# Nanobody substitutions against a Bradyrhizobium protein

The target is a dinitrogenase iron-molybdenum cofactor biosynthesis domain-containing protein from Bradyrhizobium, or possibly one domain of it.

Target sequence: MKIDSTTFGTITIDGKTYEHDVVVRLSGEIVKRKKKLSKKLHGTSHVLSEDEARFLFERGCDQVVIGSGQMGNVHLSPEAEAYFERKGCEVLLKPTPEAIQMFNRSRARRIGLFHVTC

Starting nanobody, numbered sequentially along the chain: QVQLQESGGGLVQAGGSLRLSCTTSGLTDSIDILSWFRQAPGEEREFVGAIQRSGGRTDYADSVKGRFTISRDNAKNTFYLQMNSLKTEDTAVYYCAALARSELDLLEFFIYWGQGTQVTVSS

Computed backbone of the complex, before any changes:
């Protein structure tokens, strides 16, 4: 599978354009980001909560690639960071235009979370 | 290669309105996203809102949604932040920023920042 491009508010994956934040599962399945898991705990989807990290994680994951938005505004809460560390899952956090390149080039078993606005 | 200059900051009463301007110059056709950030003393810089230069699509932080509006005038290379129903919590230095993309490699980008303008909301 290949992440083709991103624009303000969109991401195109295998020729299909999504107009919302997405999660790319280990299988390659594309699902919608669960923003409420972070908004409920932190008041914003720009701080990734532990609950959202638990939703993202899959057994066998070596990496989580996080597109932090076109301007790079998403970051992990300390609890979310600790969660991925305990699971032995490397976090790669970059602005979304850069993150899609990292995702495509990675040879690891990785999941993706891509915030497509700012 | 892109320069930004904010103006329009000042002192305003809670409940009031203020309009900030950001004038862009240089390689302005390369700009994809125009955005506003703010920073209160002792806090990290916070996203306020953004507008796509060509398409006009907007995005706002939850804390300002419904009160702040971003617009642009591409002919004047200027974009605006209209702030209504101001609260004391909106007191900050406001920065404009531009994300510019290379025409040769859409994955190559640069972020340029203005110098900031102070907004103070008194009760």
């Amino acid at each position: 599978m290949k992440i083709d491009s991103t624009t303000f508010g969109t991401i195109t994956i295998d020729g299909k354009t999504y107009e919302h934040d997405v999660v790319v599962r280990l299988s390659g399945e594309i699902v919608k980001r669960k923003k409420k898991l972070s908004k409920k705990l932190h008041g914003t989807s720009h701080v990734l909560s532990e609950d959202e990290a638990r939703f993202l994680f899959e057994r066998g994951c070596d990496q989580v690639v996080i597109g932090s938005g076109q301007m790079g505004n998403v970051h992990l809460s300390p609890e979310a960071e600790a969660y991925f560390e305990r699971k032995g899952c490397e976090v790669l956090l970059k602005p979304t235009p850069e993150a899609i390149q990292m995702f495509n080039r990675s040879r690891a078993r990785r999941i993706g979370l891509f915030h497509v606005t700012c | 290669q892109v320069q930004l200059q904010e103006s329009g900051g000042g002192l305003v009463q809670a409940g009031g309105s203020l309009r900030l301007s950001c004038t862009t110059s240089g390689l302005t056709d390369s700009i994809d996203i125009l955005s506003w950030f703010r920073q209160a003393p002792g806090e990290e810089r916070e996203f306020v809102g953004a507008i796509q230069r060509s398409g006009g699509r907007t995005d706002y932080a939850d804390s300002v949604k419904g009160r702040f509006t971003i617009s642009r005038d591409n002919a004047k290379n200027t974009f605006y932040l209209q702030m209504n129903s101001l609260k004391t919590e909106d007191t900050a230095v406001y920065y404009c920023a531009a994300l510019a993309r290379s025409e040769l490699d859409l994955l190559e980008f640069f972020i340029y920042w203005g110098q900031g303008t102070q907004v103070t909301v008194s009760s």

All structures and effects on binding described here are computed, not measured.

1. The first mutant combines D59H in the binder's CDR2 with L99Y in CDR3. D59 lies against target F8 and hydrogen-bonds to T117 and the C118 backbone, while L99 touches target M71. Carrying both substitutions, the modelled complex appears less stable than the starting design, which remains the incumbent. No reliable pose emerges, so either ring could be responsible.

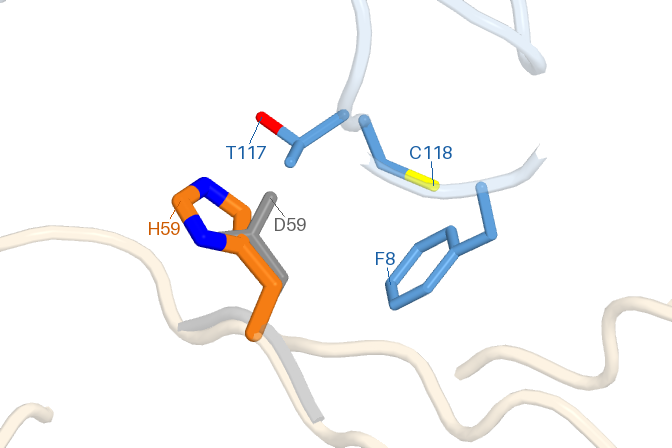
D59H laid onto the earlier pose, with the old side chain gray, the new one orange and target F8, T117 and C118 blue. These views use one predicted model apiece and draw its polar contacts as dashes; only those that persist from model to model count as bonds in the text.

2. D59N removes the charge from the same aspartate, and L107Q replaces a CDR3 leucine that rests on target I100 and Q101. For this mutant, the interface is predicted to bind worse. Its placement is uncertain. Losing the carboxylate or putting an amide against I100 might each be costly.

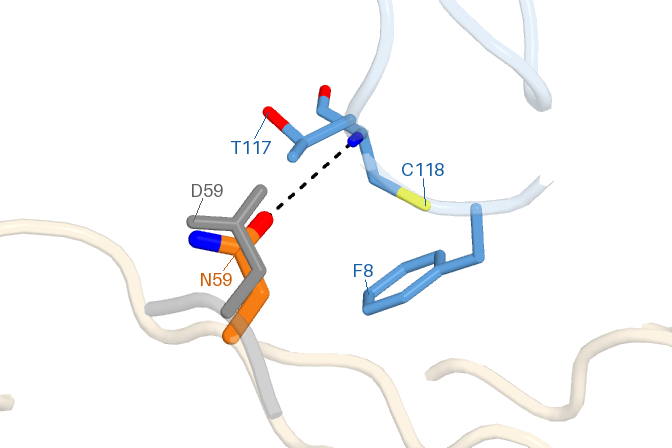
D59N beside target F8, T117 and C118.

3. L107Y changes that leucine alone, at a position whose backbone also hydrogen-bonds to target Q101. The mutant is expected to bind about equally well, and the incumbent stays. Tyrosine still covers I100 and Q101, but the backbone bond goes, as do the binder's F47 contact with target N73 and D59 bond to target C118. There seems to be room for a ring here.

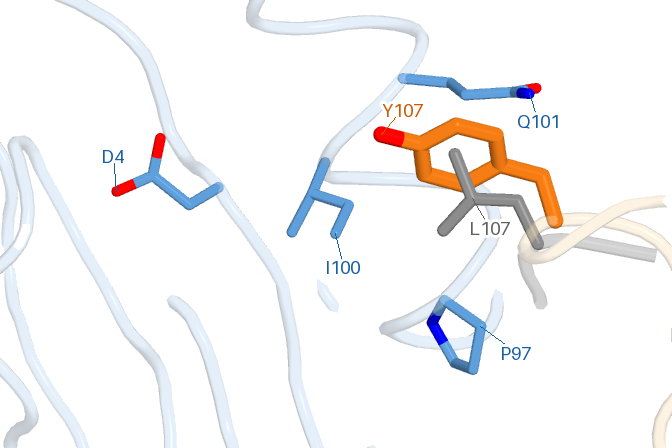
L107Y among target D4, P97, I100 and Q101.

4. L107M offers target I100 and Q101 a flexible, unbranched side chain in place of leucine. On this prediction, the substitution would make binding no different, so leucine is kept. Methionine touches Q101 but leaves I100, which suggests some latitude in how this site is filled.

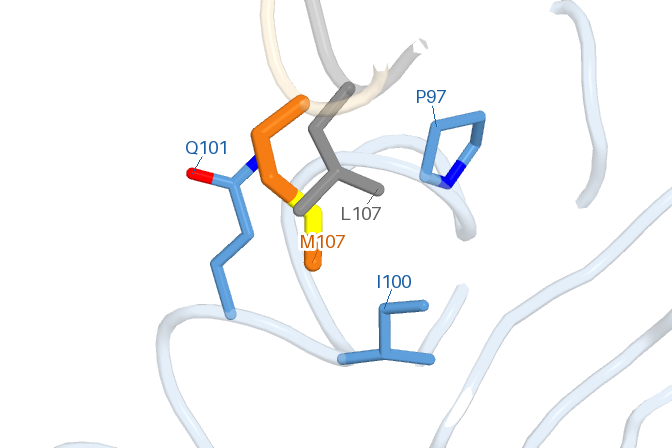
L107M with target P97, I100 and Q101.

5. I33K replaces a CDR1 residue lying against target F8 and Q70, and R101Y replaces a CDR3 arginine hydrogen-bonded to Q70. In terms of predicted binding, the mutant is impaired and is dropped. It has no dependable pose. A charge beside the F8 ring could be unfavorable, as could losing the arginine.

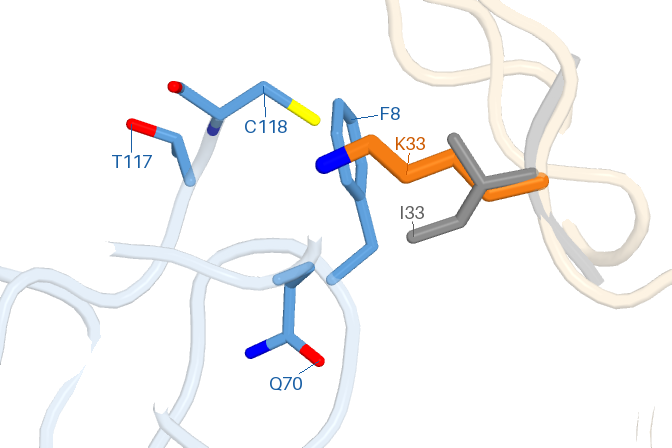
I33K overlaid on the earlier pose, near target F8, Q70, T117 and C118.

6. I33L and the CDR2 substitution Q52H both alter binder residues that touch target F8. Versus the incumbent, this mutant is predicted to be the weaker binder. The model cannot place it convincingly. Packing around F8 may be sensitive to shape, though the two effects cannot be separated.

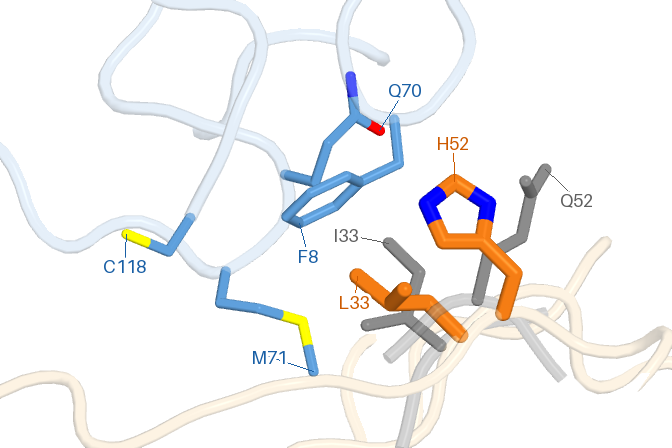
I33L and Q52H with target F8, Q70, M71 and C118.

7. R101Q swaps the binder arginine that bonds to target Q70 for a shorter, neutral side chain. With this substitution, the computed complex appears less stable than the incumbent. No clear pose results. Glutamine can also form hydrogen bonds, so arginine's reach or charge probably matters in this background.

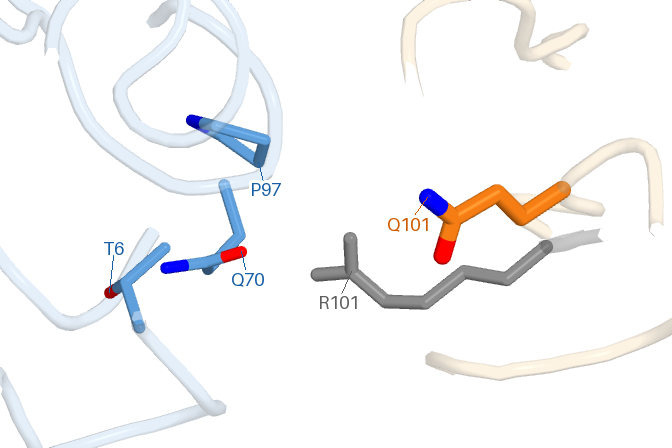
Binder R101Q near target T6, Q70 and P97.

8. D59Y replaces the aspartate that meets target F8, T117 and C118, while L99I moves the branch point of the side chain on target M71. The mutant's interface is computed to bind worse. Its geometry is unresolved, but this is another setback involving D59, consistent with a need for that small acidic group.

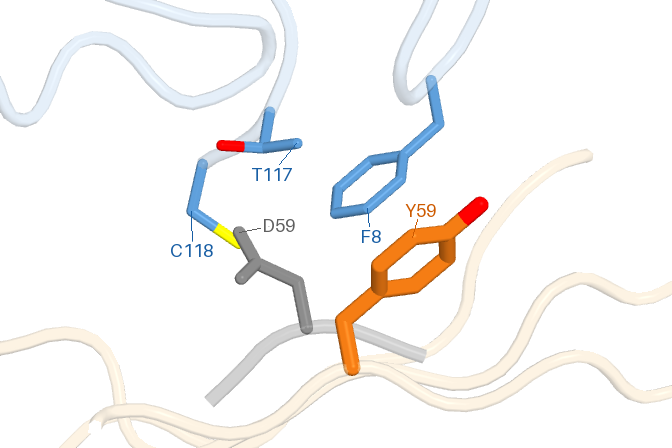
D59Y next to target F8, T117 and C118.

9. A50L enlarges a CDR2 alanine touching target C118, and L99Y replaces the leucine on target M71. The mutant probably binds worse, according to the model, so the starting design still stands. Crowding at either site is plausible, although there is no trustworthy pose to show it.

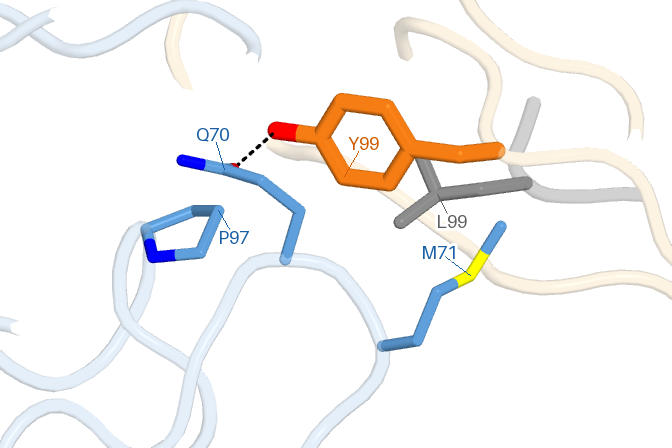
L99Y with target Q70, M71 and P97.

10. E103R reverses the charge of a CDR3 residue that makes no persistent contact with the target. On this prediction, it would make binding stronger, and the mutant becomes the incumbent. The arginine finds no lasting partner either, and binder F47 loses target N73, so the contacts do not explain the gain. Longer-range electrostatics or loop conformation might contribute.

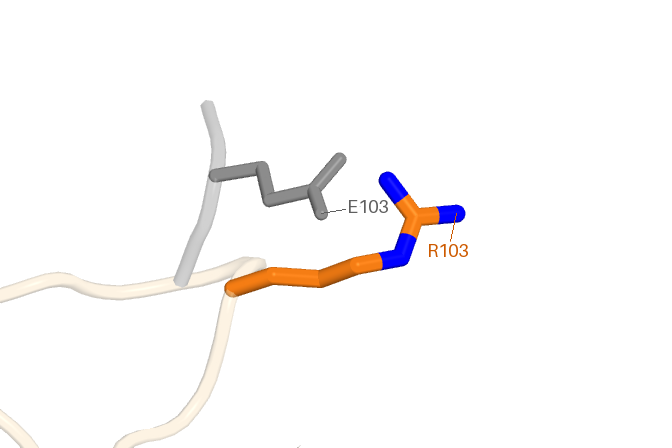
E103R, with no target residue near enough to be drawn.

11. A50L now comes alone, at an alanine that touches target F8 in the incumbent. Predicted binding is severely impaired, and alanine stays. The mutant has no credible pose. The likeliest reading is that the space beside F8 takes a methyl group but cannot accommodate leucine.

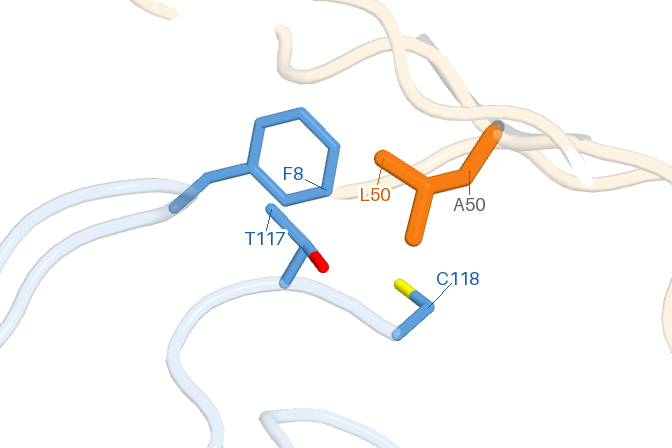
A50L superposed on the earlier pose, with target F8, T117 and C118.

12. F109I replaces a CDR3 ring that currently leans on target P95. Against the incumbent, the mutant is expected to be the stronger binder, and it is carried forward. Isoleucine sits on target P97, which binder L107 now reaches as well. A smaller, branched side chain may let the loop settle more closely around that proline.

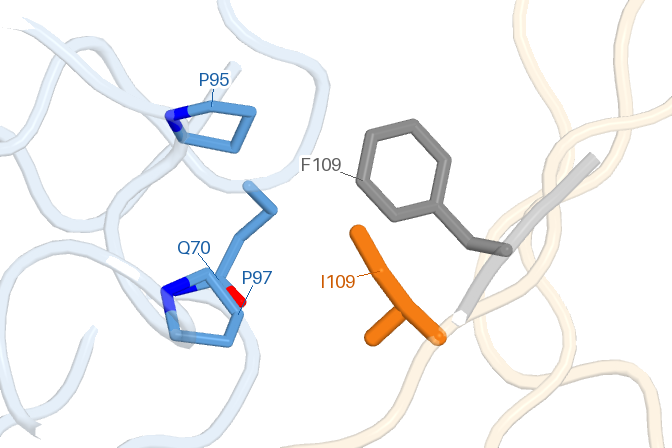
F109I beside target Q70, P95 and P97.

13. G56S changes a CDR2 glycine with no regular target contact, and L107F changes the leucine on target P97, I100 and Q101. Carrying the pair, the modelled complex appears more stable than the incumbent, so both are kept. Phenylalanine covers the same residues, and the serine gains no steady partner. Elsewhere, binder S35 meets target M71, while binder R57 gains a hydrogen bond to the target's F8 backbone and a salt bridge to its E19. The ring may fill the helical surface better, but an indirect effect of serine on CDR2 is also possible.

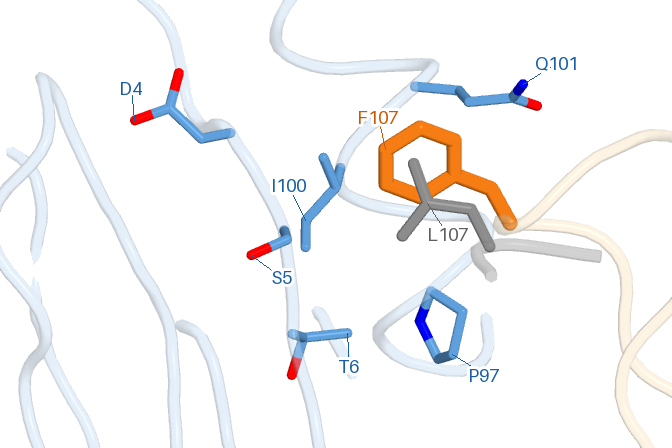
L107F surrounded by target D4, S5, T6, P97, I100 and Q101.

14. F107Y adds a hydroxyl to the ring on target P97, I100 and Q101, and I109V shortens the residue now spanning target P95 and P97. For this mutant, the interface is predicted to bind worse, and neither substitution is kept. Tyrosine retains the ring's contacts, whereas valine loses P95. Since tyrosine was tolerated earlier, reduced proline packing is a reasonable suspect, though it is not tested alone.

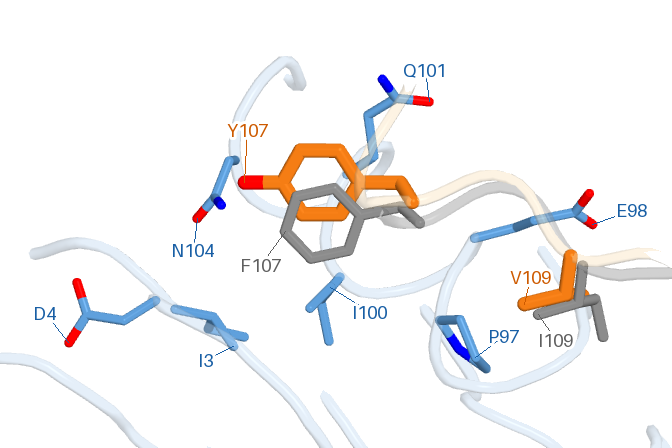
F107Y and I109V with nearby target residues, including P97, E98, I100 and Q101.

15. I51M alters a CDR2 residue that only grazes target F8, and D105Y replaces a CDR3 aspartate hydrogen-bonded to target Q101. The mutant is expected to bind worse, leaving the incumbent in place. Neither new side chain engages the target consistently. Binder S35 also leaves target M71, and binder D59 loses its bond to target C118. The lost hydrogen bonds could account for the decline.

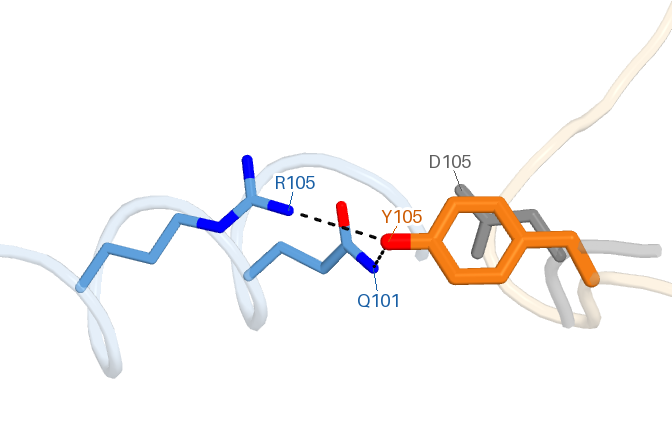
Binder D105Y near target Q101 and R105.

16. D59T alone replaces the aspartate that lies against target F8 and T117 and bonds to T117 and the C118 backbone. On this prediction, binding would be much weaker, so D59 stays. Threonine preserves the packing but neither hydrogen bond, and binder S35 loses target M71. This points to the carboxylate's polar interactions as the important contribution, in keeping with the earlier histidine, asparagine and tyrosine mutants.

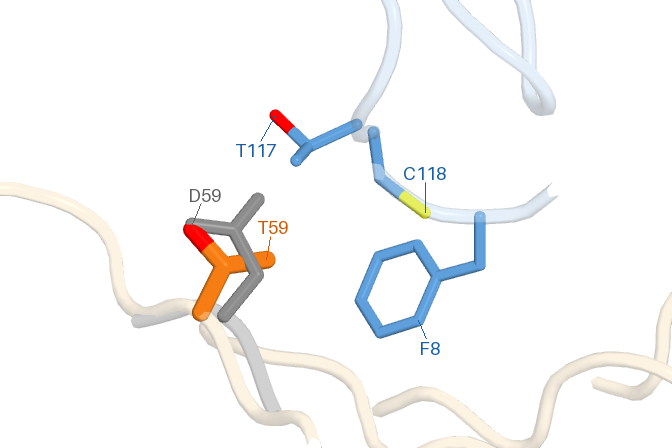
D59T facing target F8, T117 and C118.

17. R57K replaces the CDR2 arginine that touches target F8 and G9, bonds to the F8 backbone and pairs with E19. It comes with L99R, at the leucine now against target Q70 and M71. Predicted binding is improved, and both substitutions join the incumbent. K57 keeps the F8 interactions but gives up G9 and E19. R99 preserves the packing and bonds to the side chain and backbone of Q70, which binder R101 releases. Binder I33 shifts from target C118 to M71, and the backbones of binder F107 and I109 gain bonds to target E98. Arginine's long aliphatic stem and polar tip plausibly suit M71 and Q70, but K57 may share the credit.

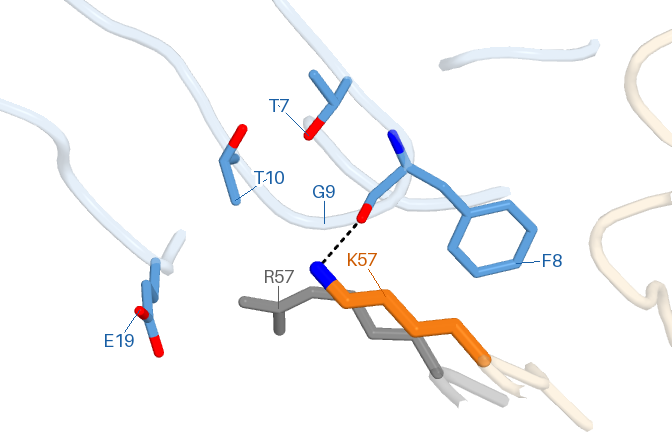
R57K alongside target T7, F8, G9, T10 and E19.

18. F107L and I109L put leucines where F107 covers target P97, I100 and Q101 and I109 covers P95 and P97. Versus the incumbent, the mutant is predicted to be the weaker binder and is set aside. L107 has no sustained contact, L109 touches only P97, and the backbone bonds to target E98 disappear. Leucine at 107 did reach the target in earlier designs, so the loss may reflect how this whole stretch of loop sits.

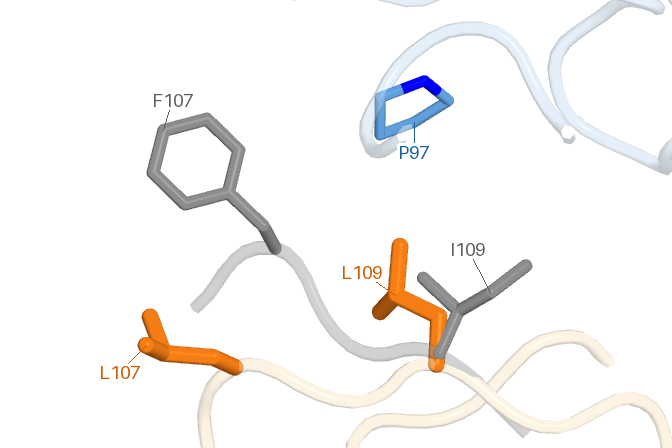
F107L and I109L near target P97, with the old binder laid onto the new pose.

The best design overall is mutant 17, which carries G56S, R57K, L99R, E103R, L107F and F109I. It is predicted to bind far better than the starting nanobody, with a confidently modelled interface.

Its sequence is: QVQLQESGGGLVQAGGSLRLSCTTSGLTDSIDILSWFRQAPGEEREFVGAIQRSGSKTDYADSVKGRFTISRDNAKNTFYLQMNSLKTEDTAVYYCAARARSRLDLFEIFIYWGQGTQVTVSS

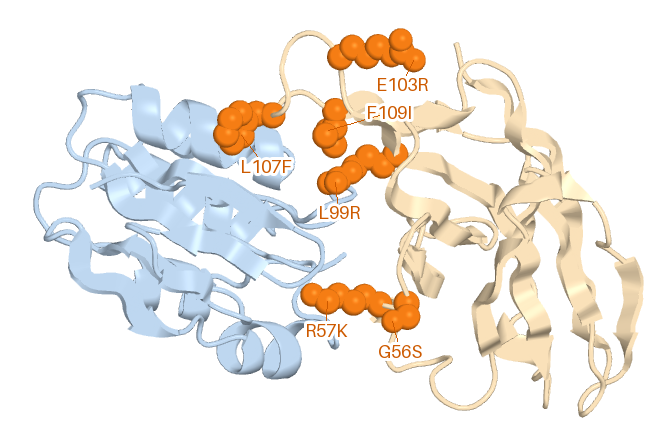
The whole final complex, with the target pale blue, the binder pale orange and the side chains that differ from the start as orange spheres.

The predictions favor a binder that surrounds target F8 with I33, A50, Q52, K57 and D59. The clearest preferences are a small residue at 50 and an aspartate at 59 that can hydrogen-bond to the target's C-terminal end. At target Q70 and M71, they favor packing combined with hydrogen bonding, as R99 supplies, with binder I33, F37 and I111 also against the methionine. Framework F47 adds contact with target H46 and C118.

Along target P95 to Q101, the favored pairing is phenylalanine at binder 107 and isoleucine at 109, their backbones bonded to target E98. Arginine is also preferred to glutamate at binder 103, without an evident contact to explain it. The changes to avoid are added bulk at 50, loss of the carboxylate at 59 and, at least while 99 is leucine, glutamine in place of R101. Substitutions at I33, and valine or leucine at 109, also look unfavorable, though that evidence comes only from double mutants.